# Designing a minibinder for a C-deglycosylation enzyme beta subunit

The target is the C-deglycosylation enzyme beta subunit from Alphaproteobacteria.

Target sequence: MLERNHIQTSGFSNIGPEGNRTGFRVRLRQPNYRGTRVSLLEGIDVTVDGERYPSQENRFLIDGREYGHADLDTLIDVRWPVGTTVDVLIDKPGGLEPGVHLVETVVLYRHPYFPPQFRPVPVPDSRHATIVL

Starting binder: NIIEQLLIFALILKFIYGYSPDTISFTIKSTTDRILEKNPDLSDKEKETIRKEVKKLIRFIKNQ

Here is the predicted structure of the unmutated complex.
């Protein structure tokens, strides 16, 4: 069984300089044993303290490159391997307040060979994580 | 039938993808709710019967 938590607290941080935060980052380790072609990743939804950030509004840092939600299904040659992370980059003027937040994520997959009615496959996680600065 | 398909789905999630029992439970429940919402031919009673069978399936998967 893979790790029980795929949300990585070490990657939970604000984006932008202090006093001019533009958003925040949530880092996720691949939650399954197979890894995923990124074209089979439908997206990643994030909720922080009950405020929703749907995948369509998010950007994704994968293997050093940034992609929008609409780009994902074109990335047939990009993978998210077992043991590696993806960053979800979320626009929020001012970022998050320093302190502890409840972070909830849903990774949405198109695992192969499932009928369309079983897609997306939602893989959730929930964790308290801290914004330091 | 839908229960049999959901069982196969759960076993693939468990043994092929290695998801935890809690993740599988969430996924199966979420998928069931989505399927039932899209089926206007089922009565509320029929939907509740299916939900009860899915709960039994989830308990079975968790006890493996």
């Amino acid at each position: 069984m893979l790790e029980r938590n795929h949300i990585q607290t070490s990657g939970f941080s604000n984006i932008g300089p202090e006093g001019n935060r533009t958003g925040f980052r949530v880092r996720l380790r691949q939650p399954n044993y197979r890894g995923t072609r990124v074209s089979l990743l439908e997206g990643i939804d994030v909720t922080v303290d009950g405020e929703r950030y749907p995948s369509q509004e998010n950007r994704f840092l994968i293997d050093g490159r940034e992609y929008g939600h609409a780009d994902l299904d074109t990335l047939i040659d990009v993978r998210w391997p077992v043991g590696t992370t993806v960053d979800v980059l979320i626009d929020k003027p001012g970022g998050l307040e320093p302190g502890v937040h409840l972070v909830e994520t849903v990774v949405l997959y198109r695992h192969p060979y499932f009928p369309p009615q079983f897609r997306p496959v939602p893989v959730p996680d929930s964790r308290h994580a801290t914004i330091v600065l | 039938n839908i229960i049999e398909q959901l069982l196969i789905f759960a076993l693939i999630l468990k043994f092929i993808y290695g998801y935890s029992p809690d993740t599988i439970s969430f996924t199966i429940k979420s998928t069931t709710d989505r399927i039932l919402e899209k089926n206007p031919d089922l009565s509320d009673k029929e939907k509740e019967t299916i939900r009860k069978e899915v709960k039994k399936l989830i308990r079975f998967i968790k006890n493996q």

Every structure and binding outcome described here is computed rather than measured.

## Round 1

Problem: Binder Tyr17, in helix 1, touches target Asn32, Arg34 and His111 and shares a backbone hydrogen bond with Tyr33. Binder Ile35, in helix 2, meets target Gln117 and Phe118. What do p.Tyr17Met and p.Ile35Ala do?

Solution: The variant is predicted to bind far worse than the starting design, which remains the incumbent. No reliable pose emerges, but both contact patches may lose packing.

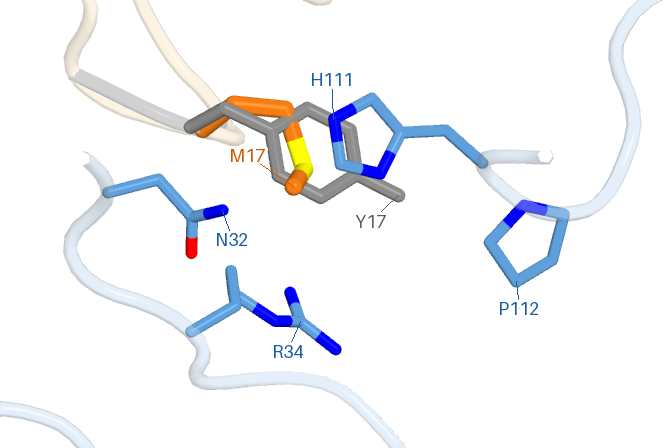
Substitution p.Tyr17Met overlaid on the incumbent's pose, old side chain gray and new orange, with target Asn32, Arg34 and His111 blue. Each close-up shows one of several predicted models, with close polar atoms joined by dashes; the text goes by what most predictions agree on, which may be fewer bonds.

## Round 2

Problem: In helix 1, binder Phe9 contacts target Phe114, Phe118 and Val121, and binder Ile16 meets target Arg34. What follows from p.Phe9Met, p.Ile16Met, p.Tyr17Leu and p.Ile35Leu?

Solution: Predicted binding is worse, with uncertain placement. All four replacements are hydrophobic, suggesting that shape matters too.

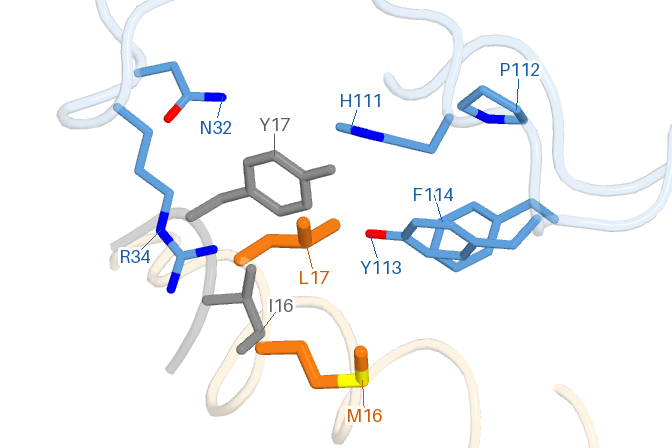
Substitutions p.Tyr17Leu and p.Ile16Met near target Arg34, His111 and Phe114.

## Round 3

Problem: Binder Leu6 (helix 1) rests against target Phe118, and binder Phe26 (helix 2) against target Pro122 and Pro124. How do p.Leu6Arg and p.Phe26Val fare?

Solution: This design is predicted to bind worse. Its contacts are unresolved; reduced nonpolar packing at either site could be responsible.

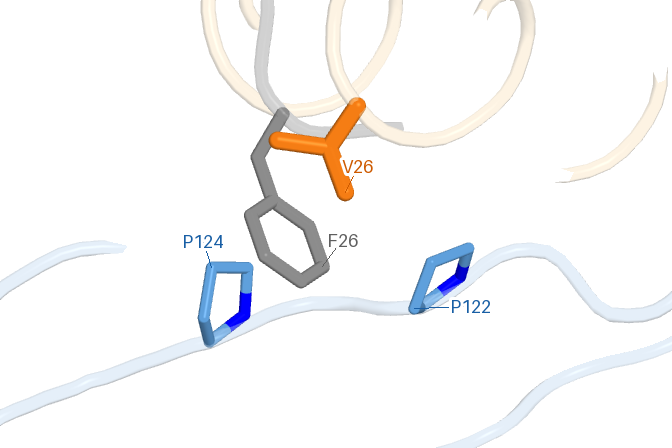
Substitution p.Phe26Val beside target Pro122 and Pro124.

## Round 4

Problem: The binder's loop residue Tyr19 contacts target Pro31 and Val123 and hydrogen-bonds to Asn32 and His111. In helix 2, binder Thr23 meets target Val123, while binder Pro21 and Ser30 graze target Met1 and Pro122, respectively. What about p.Tyr19Asn, p.Pro21His, p.Thr23Leu and p.Ser30Tyr?

Solution: Worse binding is predicted, without a dependable pose. Asparagine may be too short to reach tyrosine's partners.

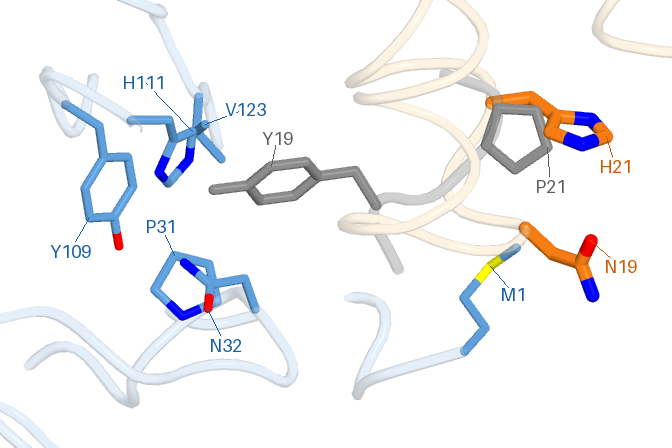
Substitutions p.Tyr19Asn and p.Pro21His overlaid near target Met1, Asn32 and His111.

## Round 5

Problem: Binder Arg34, in helix 2, hydrogen-bonds to the target backbone at Gln117, Arg119 and Pro120. Binder Leu13 touches target Phe114, and binder Ser20 touches target Met1. What comes of p.Leu6Met, p.Leu13Asp, p.Ser20His and p.Arg34Glu?

Solution: The variant is predicted to bind far worse and cannot be placed reliably. Plausibly, aspartate dislikes the aromatic surface, and glutamate cannot replace arginine's hydrogen-bond donors.

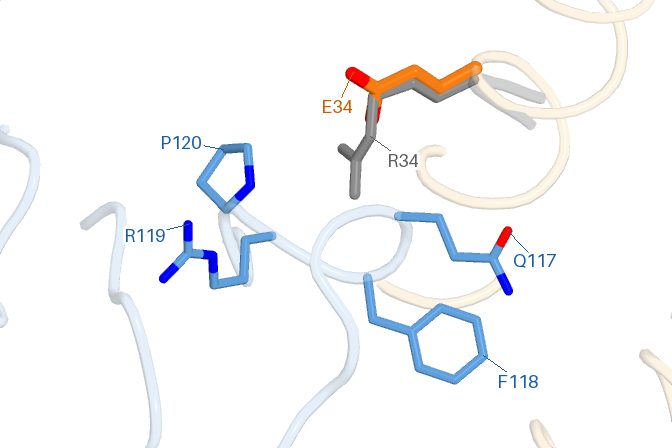
Substitution p.Arg34Glu overlaid beside target Gln117 through Pro120.

## Round 6

Problem: Binder Tyr17 and Arg34 hold separate stretches of target backbone. What happens with p.Tyr17Met and p.Arg34Met?

Solution: Binding is predicted to be far worse. The geometry is uncertain, but losing arginine's side-chain hydrogen bonds may contribute.

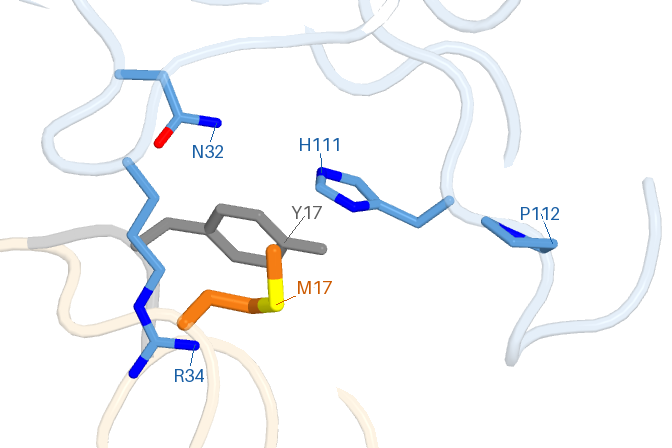
Substitution p.Tyr17Met near target Asn32, Arg34 and His111.

## Round 7

Problem: Binder Gln5, in helix 1, hydrogen-bonds to target Gln117 and touches Phe118. How does p.Gln5Ser fare alongside p.Tyr19Trp, p.Thr23Pro and p.Ile35Asn?

Solution: The combination is predicted to bind far worse, with no trustworthy pose. Proline might disturb helix 2, and the other substitutions might disrupt existing contacts.

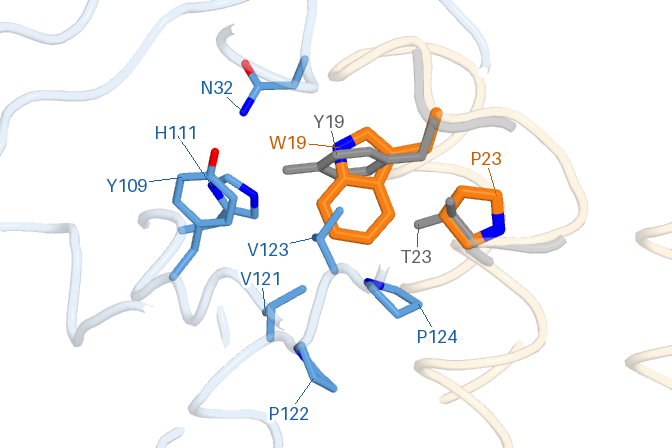
Substitutions p.Tyr19Trp and p.Thr23Pro overlaid near target Asn32, His111 and Val123.

## Round 8

Problem: The binder's loop residue Gly18 brushes target Met1 and Tyr33. Binder Thr27, in helix 2, touches target Pro122 and hydrogen-bonds to its backbone. What do p.Gly18Phe and p.Thr27Leu bring?

Solution: Predicted binding is far worse. With placement unresolved, one guess is that the loop cannot accommodate phenylalanine.

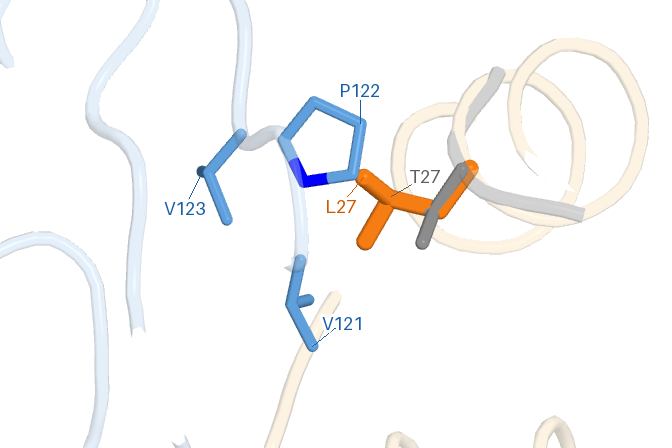
Substitution p.Thr27Leu overlaid beside target Val121, Pro122 and Val123.

## Round 9

Problem: Binder Phe9 and Thr31 reach target Phe118 from different helices. What results from p.Phe9Ile and p.Thr31Met?

Solution: This design is predicted to bind far better and becomes the incumbent. Binder Ile9 keeps target Phe114 and Phe118, while binder Met31 reaches both rings plus target Val121 and Pro122. Long, flexible methionine probably fills this nonpolar patch better than threonine, although neither substitution is tested alone. Nearby contacts shift: target Pro122 gains binder Ser30 and loses binder Phe26.

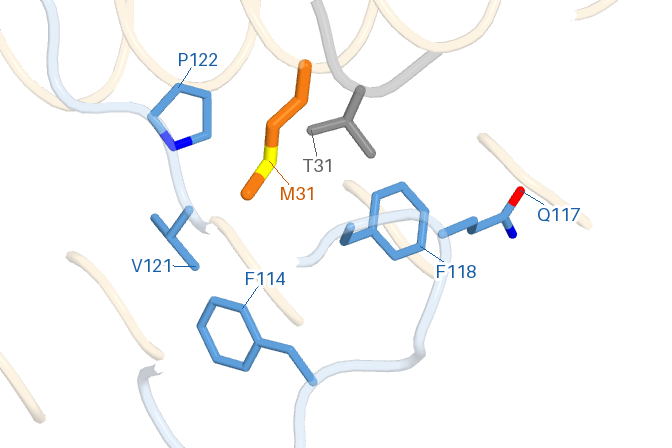
Substitution p.Thr31Met among target Phe114, Phe118, Val121 and Pro122.

## Round 10

Problem: In the incumbent, binder Ile12 touches target Phe114, and binder Ile16 makes a backbone hydrogen bond to target Arg34. What about p.Ile12Lys, p.Ile16Trp, p.Tyr17Asn and p.Thr27Val?

Solution: Worse binding is predicted. Binder Lys12 retains its contact and Trp16 bonds to target Tyr33 instead, but binder Asn17 only grazes the target. Binder Val27 lacks threonine's hydrogen bond, and binder Tyr19 loses target Pro31 and His111. These losses seemingly outweigh new contacts with target Glu3.

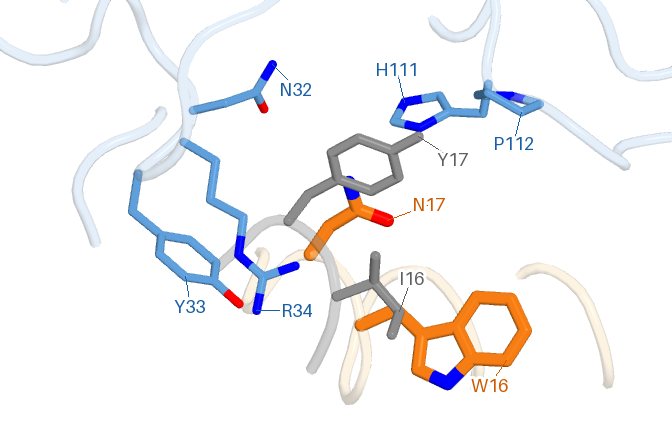
Substitutions p.Tyr17Asn and p.Ile16Trp near target Tyr33, Arg34 and His111.

## Round 11

Problem: Binder Leu6 meets target Phe118, binder Tyr17 and Gly18 adjoin target Tyr33, and binder Arg34 now bonds to the target backbone at Phe118 and Pro120. What follows from p.Leu6Phe, p.Tyr17Ser, p.Gly18Ala and p.Arg34Val?

Solution: The variant is predicted to bind far worse. Binder Phe6 keeps its contact and Ala18 takes over the backbone bond to target Tyr33. However, binder Ser17 scarcely reaches the target and Val34 has no lasting contact, so both are probably too short.

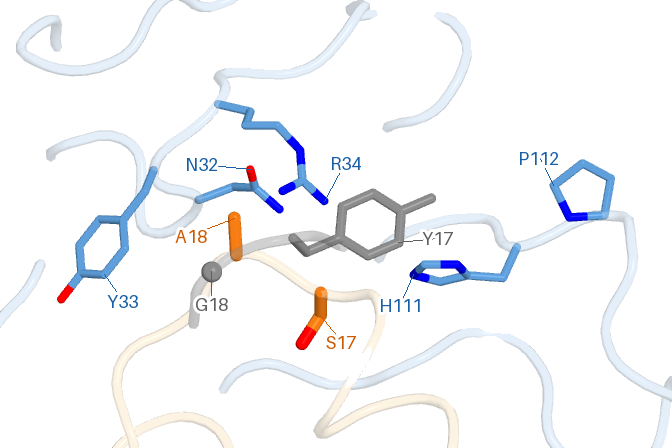
Substitutions p.Tyr17Ser and p.Gly18Ala beside target Tyr33 and Arg34.

## Round 12

Problem: Binder Ile16 holds target Arg34 through a backbone bond, while binder Phe60, in helix 3, has no stable target contact. How do p.Ile16Val and p.Phe60Trp fare?

Solution: Predicted binding is about the same, so the incumbent stays. Binder Val16 preserves the bond and Trp60 gains no steady partner, which likely explains the tie.

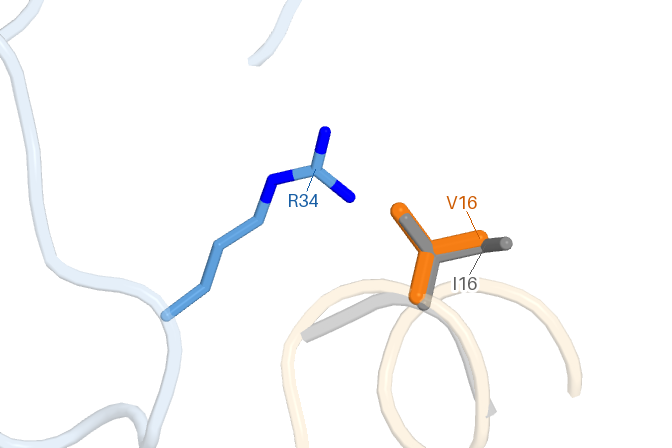
Substitution p.Ile16Val beside target Arg34.

## Round 13

Problem: Binder Arg34 and Ile35 both engage target Phe118. What do p.Arg34Gln and p.Ile35Ala do?

Solution: The design is predicted to bind worse. Binder Ala35 still meets target Phe118, but binder Gln34 merely skims target Pro120 and Pro122. Glutamine can donate hydrogen bonds, yet apparently lacks arginine's reach.

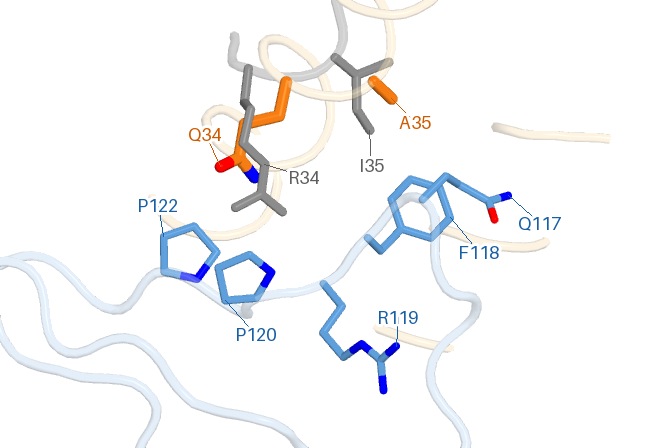
Substitutions p.Arg34Gln and p.Ile35Ala near target Phe118, Pro120 and Pro122.

## Round 14

Problem: Binder Tyr17 lies against target Arg34 and His111, and binder Ile35 against target Phe118. How do p.Tyr17Met and p.Ile35Ala fare on this incumbent?

Solution: As in round 1, predicted binding is far worse. Binder Ala35 keeps its contact, but Met17 loses the backbone bond to target Tyr33, and binder Tyr19 loses target His111. The binder's loop region may have loosened.

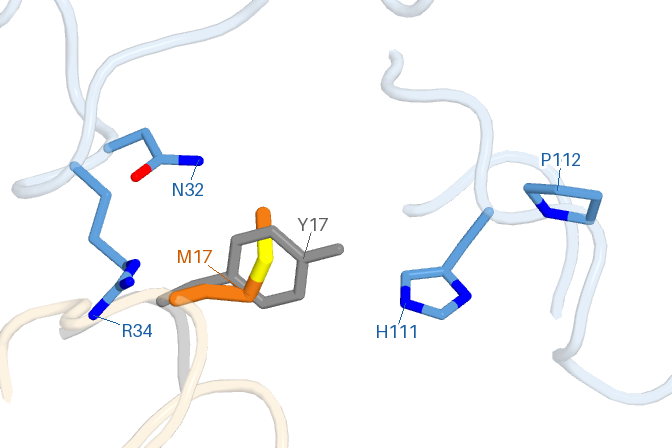
Substitution p.Tyr17Met beside target Asn32, Arg34 and His111.

## Round 15

Problem: Binder Ile12, Tyr17, Phe26 and Thr27 contact target Phe114, Tyr33, Pro124 and Pro122, respectively. What comes of p.Ile12Phe, p.Tyr17Met, p.Phe26Lys and p.Thr27Met?

Solution: The variant is predicted to bind better, and all four substitutions carry forward. Binder Phe12 rests on target Phe114, and binder Met27 on target Val123. Binder Lys26 keeps target Pro124 and adds a salt bridge to Asp125, plausibly exploiting both its hydrocarbon stem and charged tip. Binder Tyr19 again loses target His111, but binder Met17 now retains the backbone bond to target Tyr33, suggesting that its effect depends on accompanying substitutions.

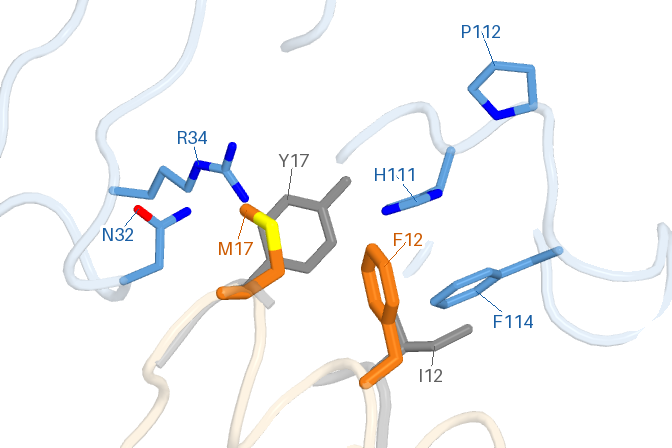
Substitutions p.Tyr17Met and p.Ile12Phe near target Asn32, Arg34 and Phe114.

## Round 16

Problem: Binder Ile2 and Gly18 graze target Phe118 and Tyr33, respectively. Binder Ile9 touches target Phe114 and Phe118, and binder Thr23 hydrogen-bonds to target His6. What results from p.Ile2Met, p.Ile9Phe, p.Gly18Lys and p.Thr23Arg?

Solution: Far worse binding is predicted. Binder Met2 settles against target Phe118, binder Arg23 keeps target His6, and binder Lys18 adds little contact. Binder Phe9 trades target Phe118 for Val121, binder Leu13 loses target Phe114, and binder Met17 loses target Asn32 and its Tyr33 bond. Added bulk may displace helix 1.

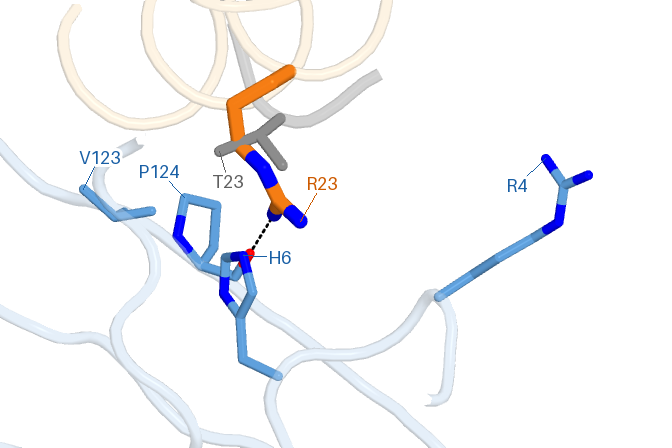
Substitution p.Thr23Arg near target Arg4, His6 and Val123.

## What this target wants

The best design comes from round 15 and is predicted to bind far better than the start.

Final binder: NIIEQLLIIALFLKFIMGYSPDTISKMIKSMTDRILEKNPDLSDKEKETIRKEVKKLIRFIKNQ

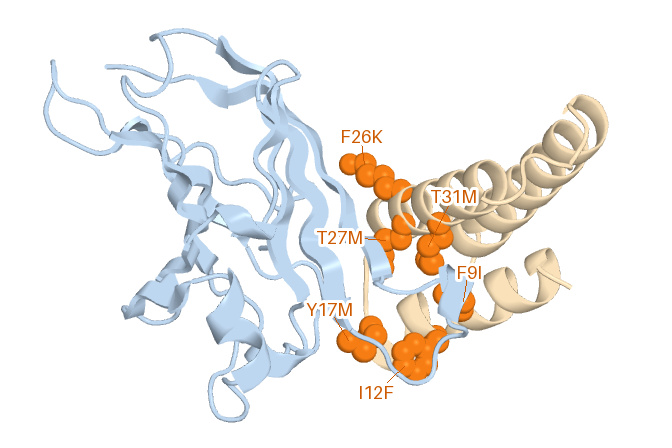
The final complex, target pale blue and binder pale orange, with substituted side chains as orange spheres.

The predictions favor hydrophobic side chains around target Phe114 and Phe118, supplied by binder Leu6, Ile9, Phe12, Leu13, Met31 and Ile35, with binder Met27 covering target Val123. They also favor polar anchors: binder Arg34 reaching the target backbone, binder Lys26 pairing with target Asp125, and binder Tyr19 bonding to target Asn32. Binder position 17 suits tyrosine or, in some combinations, methionine, provided its backbone bond to target Tyr33 survives.

On the binder, the predictions discourage replacing Arg34 or Tyr19, shrinking Ile35, enlarging Gly18, placing short polar residues at position 17, and introducing charge against the target's aromatic patch. Because every round combines substitutions, these preferences for individual positions remain inferences.